# Designing a minibinder against CopZ

The target is CopZ, a copper chaperone from Bacillota: MKEVTLKVQGMTCGHCKMTVERALHNLSGVAKVDVDLAGKTVKVGFNPEKVAEADLKKAIADAGYDVVN

The starting design is an 82-residue minibinder: GPISEEEISDKAIKKVLEAIERLIKERGEEGVSIDVLILAKLLRESLEKGEYKEARELIAGFVEMSDEEEAVRIVIEIVRRN

The predicted pose of the binder on its target:
Amino acid sequence: MKEVTLKVQGMTCGHCKMTVERALHNLSGVAKVDVDLAGKTVKVGFNPEKVAEADLKKAIADAGYDVVN
Amino acid sequence: GPISEEEISDKAIKKVLEAIERLIKERGEEGVSIDVLILAKLLRESLEKGEYKEARELIAGFVEMSDEEEAVRIVIEIVRRN
């Protein structure tokens, strides 16, 4: 099990939080998601044999939010 | 959407959480959509932190985006009664 903290722009409200949670939990291998609206971060616990960090970033981007470095 | 954040009282927030937790208990986690599980988790976290504005946004977002018709009806009814 691996963990990453992604910096994500455009998440401004609880609705955004739900959208990101849903996008990530739709991926096989995602176990934990913690969205911090004030900190503009998304912490993801995942199984690296099932899902890659690039897949997490793509899911968030496809949901409409900018993942930054 | 069907409800606005401004319609959602602090009392309604607590009653929504109670109702969706009861639904999960009755049906099991496999018996509800992922949206219901996410709402329960995030709503509980928001209430524990005292983030009532975020809690209202979560509820309104759930009603707008979720396909779980029974849960959506339950939430709307609670908001409108409280």
């Amino acid at each position: 099990m691996k963990e990453v903290t992604l910096k994500v722009q455009g998440m401004t409200c609880g609705h955004c939080k739900m959208t990101v949670e849903r996008a990530l939990h739709n991926l096989s291998g995602v176990a934990k998601v913690d969205v911090d609206l004030a900190g503009k971060t998304v912490k993801v616990g995942f199984n690296p044999e099932k899902v890659a960090e690039a897949d997490l970033k793509k899911a968030i981007a496809d949901a409409g939010y900018d993942v930054v470095n | 959407g069907p409800i606005s954040e401004e319609e959602i009282s602090d009392k309604a927030i607590k009653k929504v959480l109670e109702a969706i937790e009861r639904l999960i208990k009755e049906r099991g986690e496999e018996g509800v959509s992922i949206d219901v599980l996410i709402l329960a988790k995030l709503l509980r976290e928001s209430l524990e932190k005292g983030e009532y504005k975020e809690a209202r946004e979560l509820i309104a977002g759930f009603v707008e985006m979720s396909d779980e018709e029974e849960a959506v009806r339950i939430v709307i009814e609670i908001v409108r009664r409280n």

The site centres on a target helix bearing G14, H15, K17, M18, T19, E21, R22, H25 and N26, with C13, V33 and L37 nearby. Binder helices 2 and 3 lie against it. All structures and binding outcomes here are computed predictions, not measurements.

Each step mutates the working design, the best binder so far.

## Step 1: G61S and F62D

Problem: In helix 3, G61 grazes target H15 and F62 rests on target M18. What do G61S and F62D do together?

Solution: Predicted binding is reduced. S61 reaches M18 and D62 makes a backbone hydrogen bond with target R22, but binder positions 62 and 65 leave M18. Losing this hydrophobic cover may outweigh the additions.

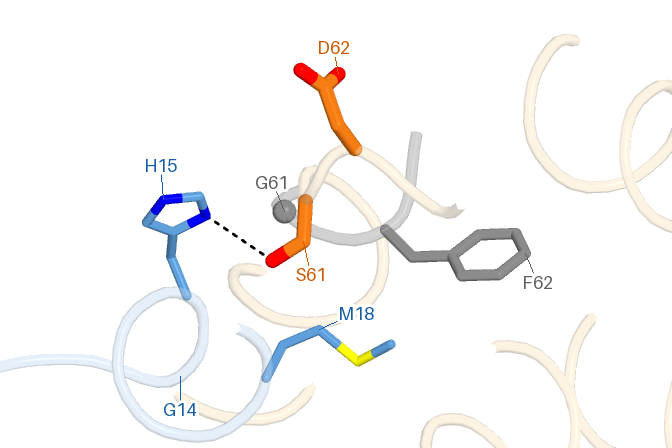
G61S and F62D near target G14, H15 and M18, with old side chains gray, new ones orange and target residues blue. Here and below, any dashes link polar atoms that lie close in one sampled model; the text counts only contacts that most of the models share.

## Step 2: L42F

Problem: L42, in helix 2, lies against target K17 and E21. How does L42F fare?

Solution: The modelled interface deteriorates sharply. F42 adds target M18, but binder E54, E57 and E64 lose contacts, suggesting that the ring displaces helix 3.

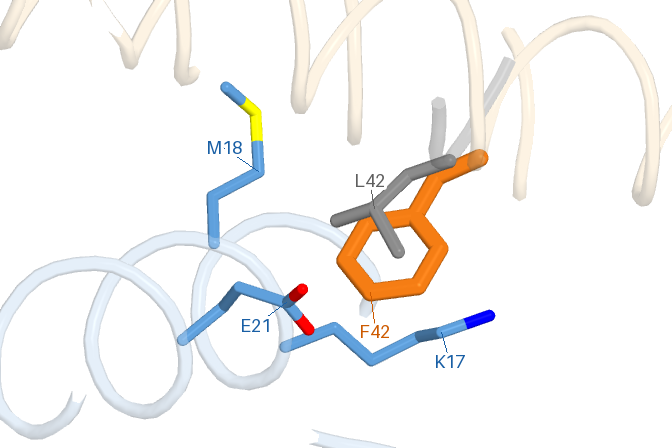
L42F beside target K17, M18 and E21.

## Step 3: L58N and D67H

Problem: L58, in helix 3, covers target G14 and M18, while loop residue D67 brushes target R22. What follows from L58N with D67H?

Solution: The predicted loss is large. Both new residues only skim the target, and binder E57 loses its hydrogen bond to G14. Polar asparagine may suit this patch poorly, though D67H could contribute.

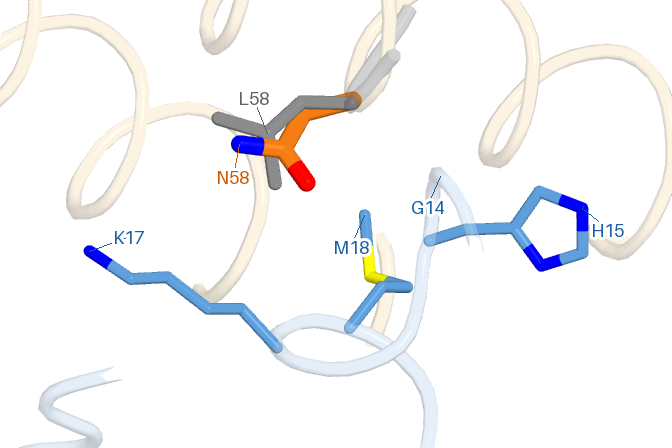
L58N with target G14, H15, K17 and M18.

## Step 4: L58E

Problem: What if L58E alone replaces the leucine over target G14 and M18?

Solution: It underperforms in silico. E58 keeps G14 but loses M18, which probably prefers a nonpolar neighbour.

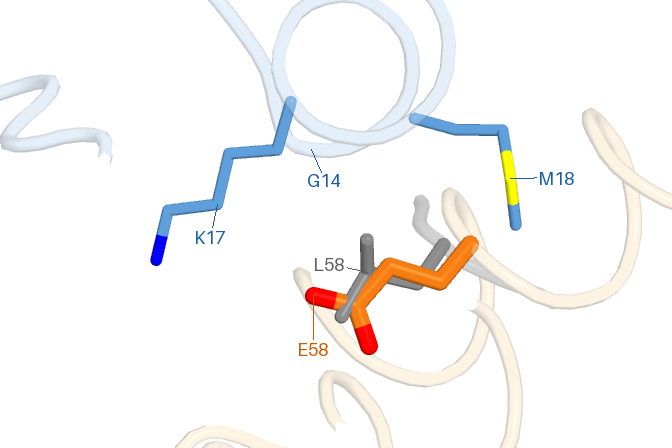
L58E near target G14, K17 and M18.

## Step 5: I38V and D67A

Problem: I38, in helix 2, contacts target M18, E21 and R22, and D67 grazes R22. How do I38V and D67A perform?

Solution: Predicted binding is greatly reduced. V38 retains M18 and E21, but neither new residue holds R22, plausibly because both are shorter.

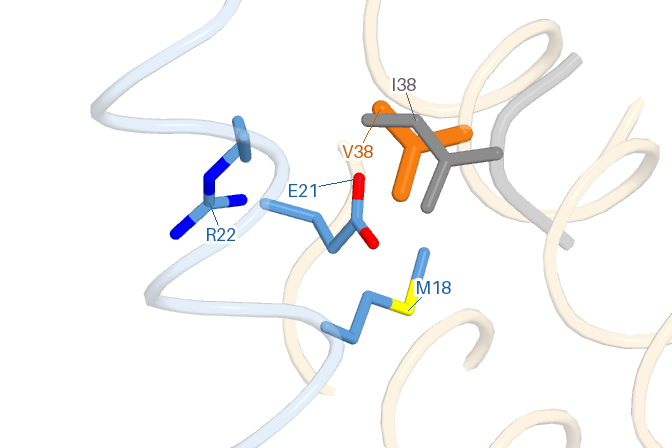
I38V against target M18, E21 and R22.

## Step 6: K41G

Problem: K41, in helix 2, forms a salt bridge with target E21 and hydrogen-bonds to the backbone of target V33. What does K41G do?

Solution: The modelled interface deteriorates. Glycine makes neither interaction, and its flexibility may also loosen the helix.

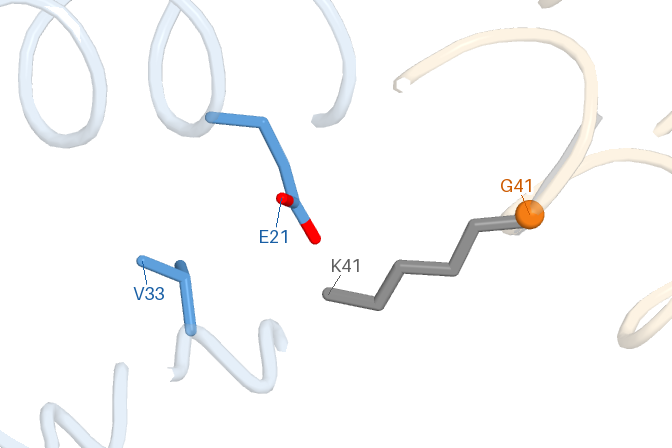
K41G with target E21 and V33.

## Step 7: E57R and D67N

Problem: E57, in helix 3, touches target C13 and G14 and hydrogen-bonds to the G14 backbone. D67 skims target R22. What about E57R with D67N?

Solution: The pair underperforms badly in silico. The binder cannot be placed reliably, so contacts offer no explanation.

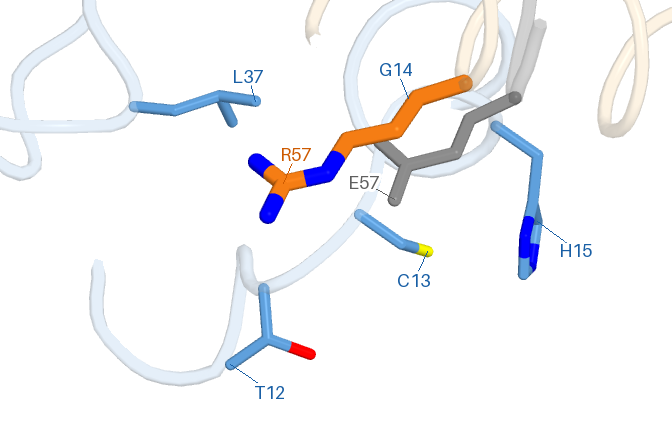
E57R with target T12, C13, G14, H15 and L37.

## Step 8: G61A and E64D

Problem: In helix 3, G61 grazes target H15 and E64 hydrogen-bonds to it. How do G61A and E64D fare?

Solution: Predicted binding is improved, and both mutations enter the working design. A61 nestles against target H15 and M18, while D64 has no lasting contact. Alanine may fill a small gap and steady the helix, but neither mutation is tested alone.

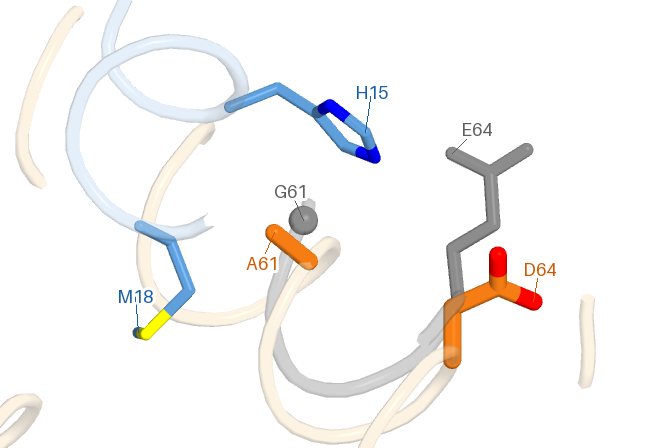
G61A and E64D near target H15 and M18.

## Step 9: E57I

Problem: E57 still meets target C13 and G14. What does E57I bring?

Solution: A large predicted loss follows. I57 touches G14 but gives up C13 and the backbone hydrogen bond, and binder A61 leaves target M18. This end of the target helix seems to need a hydrogen-bond acceptor.

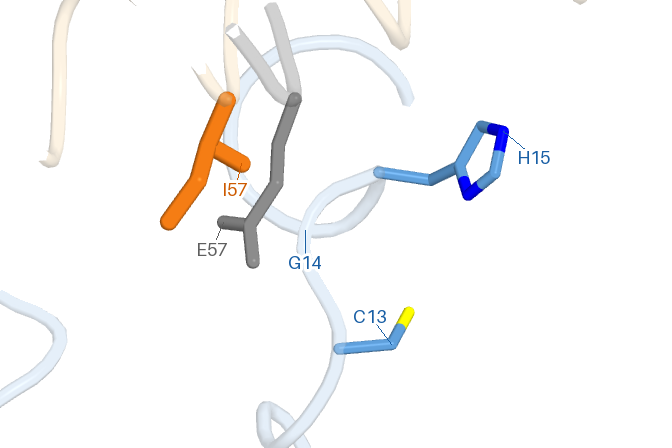
E57I beside target C13, G14 and H15.

## Step 10: I38V

Problem: I38 now spans target M18, E21, R22 and H25. How does I38V perform alone?

Solution: It underperforms in silico. Valine, one carbon smaller, keeps only M18 and E21, so isoleucine's reach appears to matter.

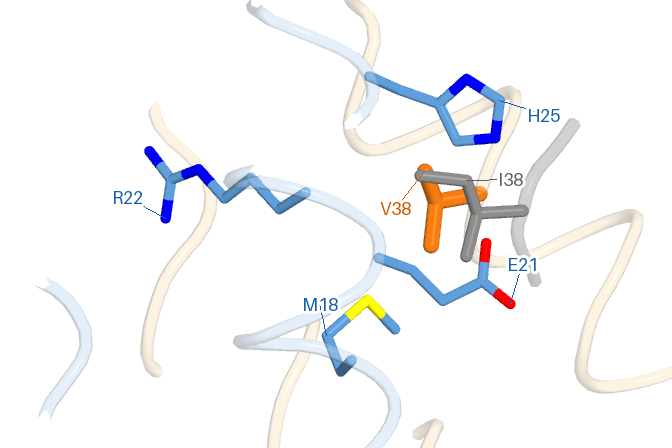
I38V with target M18, E21, R22 and H25.

## Step 11: D35F and F62Y

Problem: D35, in helix 2, forms a salt bridge with target R22, and F62 now just brushes target M18. What do D35F and F62Y do?

Solution: Predicted binding is reduced. F35 leans on R22 without pairing charges, and Y62 stays marginal. The missing salt bridge is a plausible cause, though the mutations are not separated.

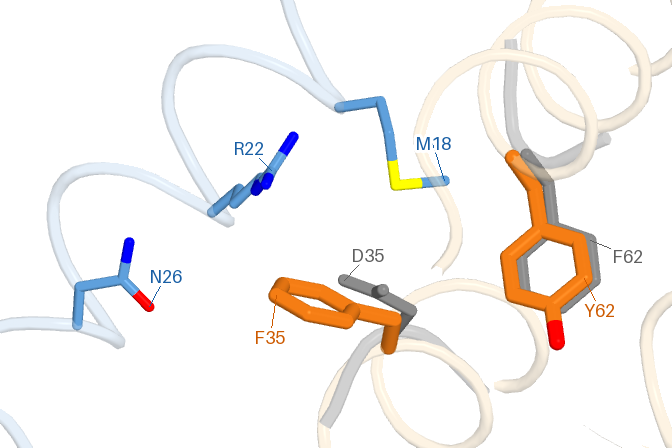
D35F and F62Y near target M18, R22 and N26.

## Step 12: E54N

Problem: E54, in helix 3, rests on target K17 in a salt bridge. What follows from E54N?

Solution: The modelled interface deteriorates markedly. N54 only grazes target G14, K17 and L37. The short amide apparently surrenders the salt bridge without useful packing in return.

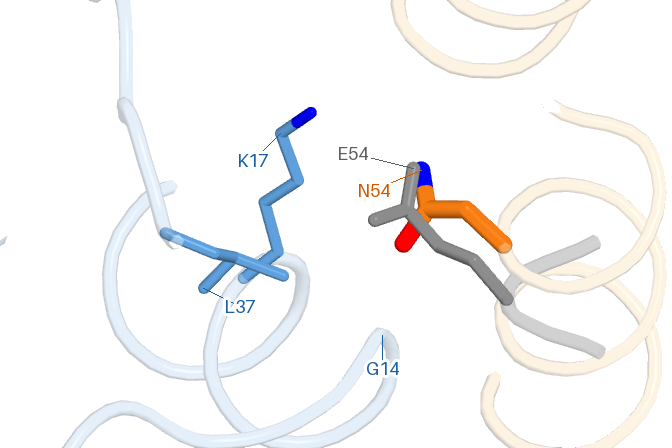
E54N among target G14, K17 and L37.

## Step 13: A61Y

Problem: A61 sits against target H15 and M18. How does A61Y fare?

Solution: Predicted binding is strongly reduced. Y61 keeps both contacts and hydrogen-bonds to target T19, but binder I38 and E57 lose packing. The ring may prop the proteins apart.

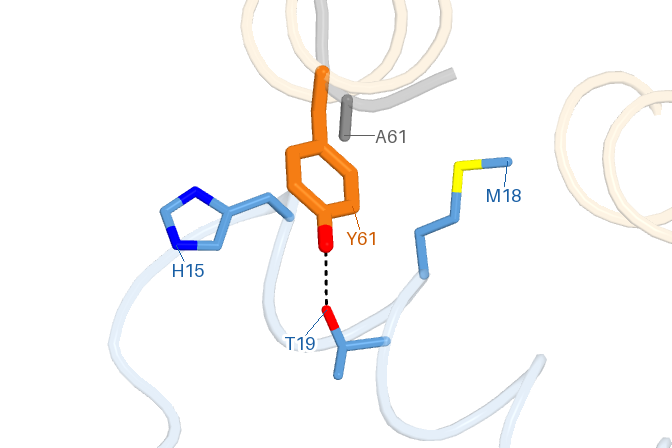
A61Y with target H15, M18 and T19.

## Step 14: A61F

Problem: What if A61F replaces that same alanine against target H15 and M18?

Solution: The predicted loss is again large. F61 touches both, while binder I38, E57 and M65 lose contacts. This implicates bulk rather than tyrosine's hydroxyl.

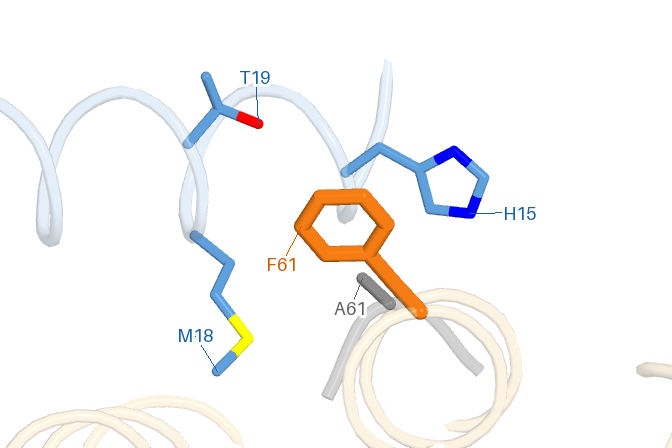
A61F with target H15, M18 and T19.

## Step 15: E54M

Problem: E54 still pairs with target K17. What does E54M do?

Solution: It outperforms in silico and joins the working design. M54 trades the salt bridge for packing against target G14, and binder K49 no longer sits close to the like-charged K17. Nonpolar reach, which asparagine lacks, and reduced repulsion may explain the gain.

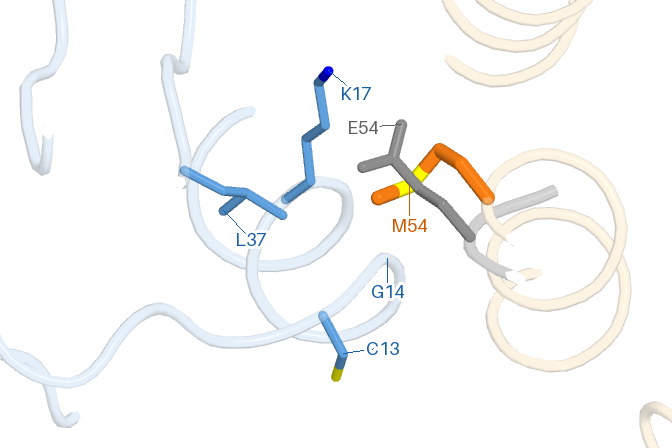
E54M among target C13, G14, K17 and L37.

## Step 16: L58S

Problem: L58 continues to cover target G14 and M18. How does L58S perform?

Solution: The modelled interface deteriorates severely. S58 hardly reaches either, and binder M65 leaves target R22. As with asparagine and glutamate, lost hydrophobic packing is the likely cost.

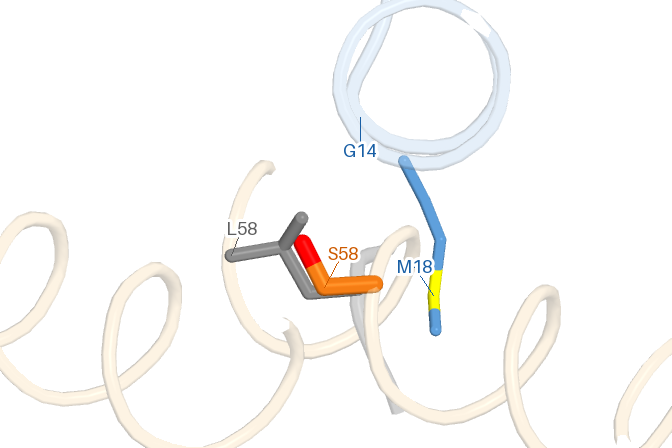
L58S near target G14 and M18.

## Step 17: K41Q and L42Q

Problem: K41 bonds with target E21 and V33, while L42 contacts target K17, M18 and E21. What about K41Q with L42Q?

Solution: Predicted binding is greatly reduced. Q42 hydrogen-bonds to K17 and E21 but leaves M18, and Q41 merely brushes V33. The new bonds apparently cannot replace the lost charge pairing and nonpolar contact.

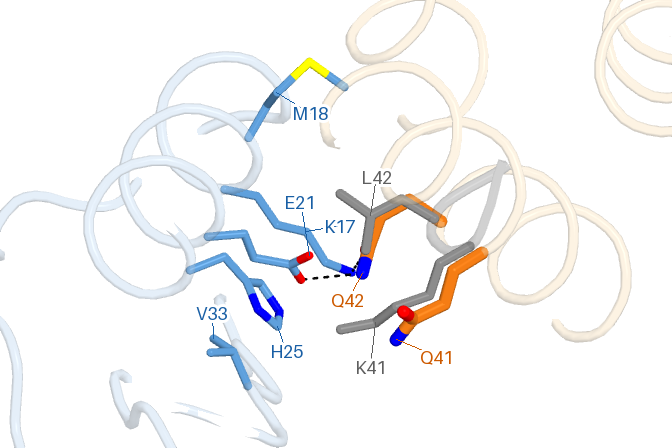
K41Q and L42Q with target K17, M18, E21, H25 and V33.

## Step 18: G31E and D64E

Problem: Loop residue G31 has no stable target contact, and D64 skims target H15. What do G31E and D64E bring?

Solution: Predicted binding is essentially unchanged, and neither mutation is kept. E31 finds no steady partner and E64 only grazes H15, suggesting that both positions are peripheral.

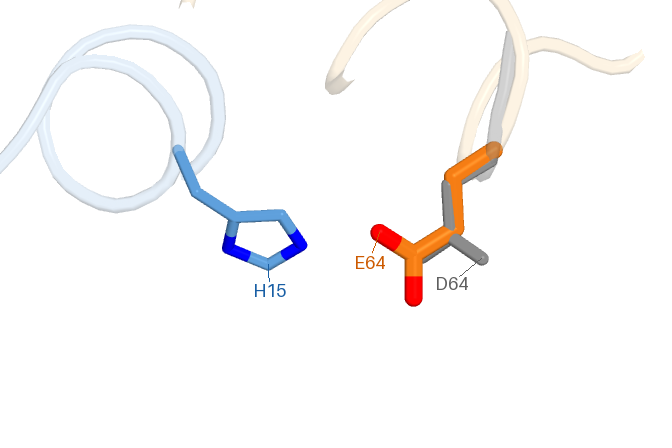
D64E beside target H15.

## What CopZ wants from a binder

The best design carries E54M, G61A and E64D, outperforms the start in silico and has a confidently modelled interface: GPISEEEISDKAIKKVLEAIERLIKERGEEGVSIDVLILAKLLRESLEKGEYKMARELIAAFVDMSDEEEAVRIVIEIVRRN

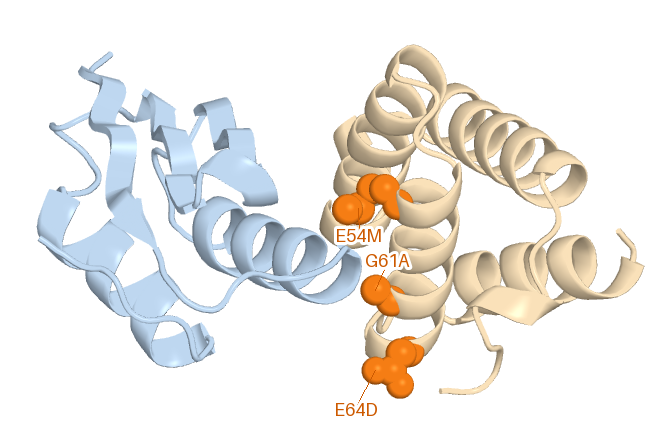
The final complex, with the target pale blue, the binder pale orange and the side chains changed by E54M, G61A and E64D as orange spheres.

The predictions favor nonpolar cover around target M18, supplied by binder I38, L42, L58, A61, F62 and M65. Size appears to matter: isoleucine at 38, leucine at 42 and 58, and a small side chain at 61. At 54, methionine against target G14 is favored over a salt bridge to target K17.

Around this core, they favor polar partners: acidic D35 for target R22, basic K41 for target E21 and the V33 backbone, and the acceptor E57 for the target G14 backbone. Binder D67 also pairs with R22 in the final model, though it is never mutated alone.

The predictions argue against aromatic rings at binder positions 42 and 61, polar residues at 58, a short amide at 54, trimming I38, and removing the polar groups at 41, 57 and probably 35.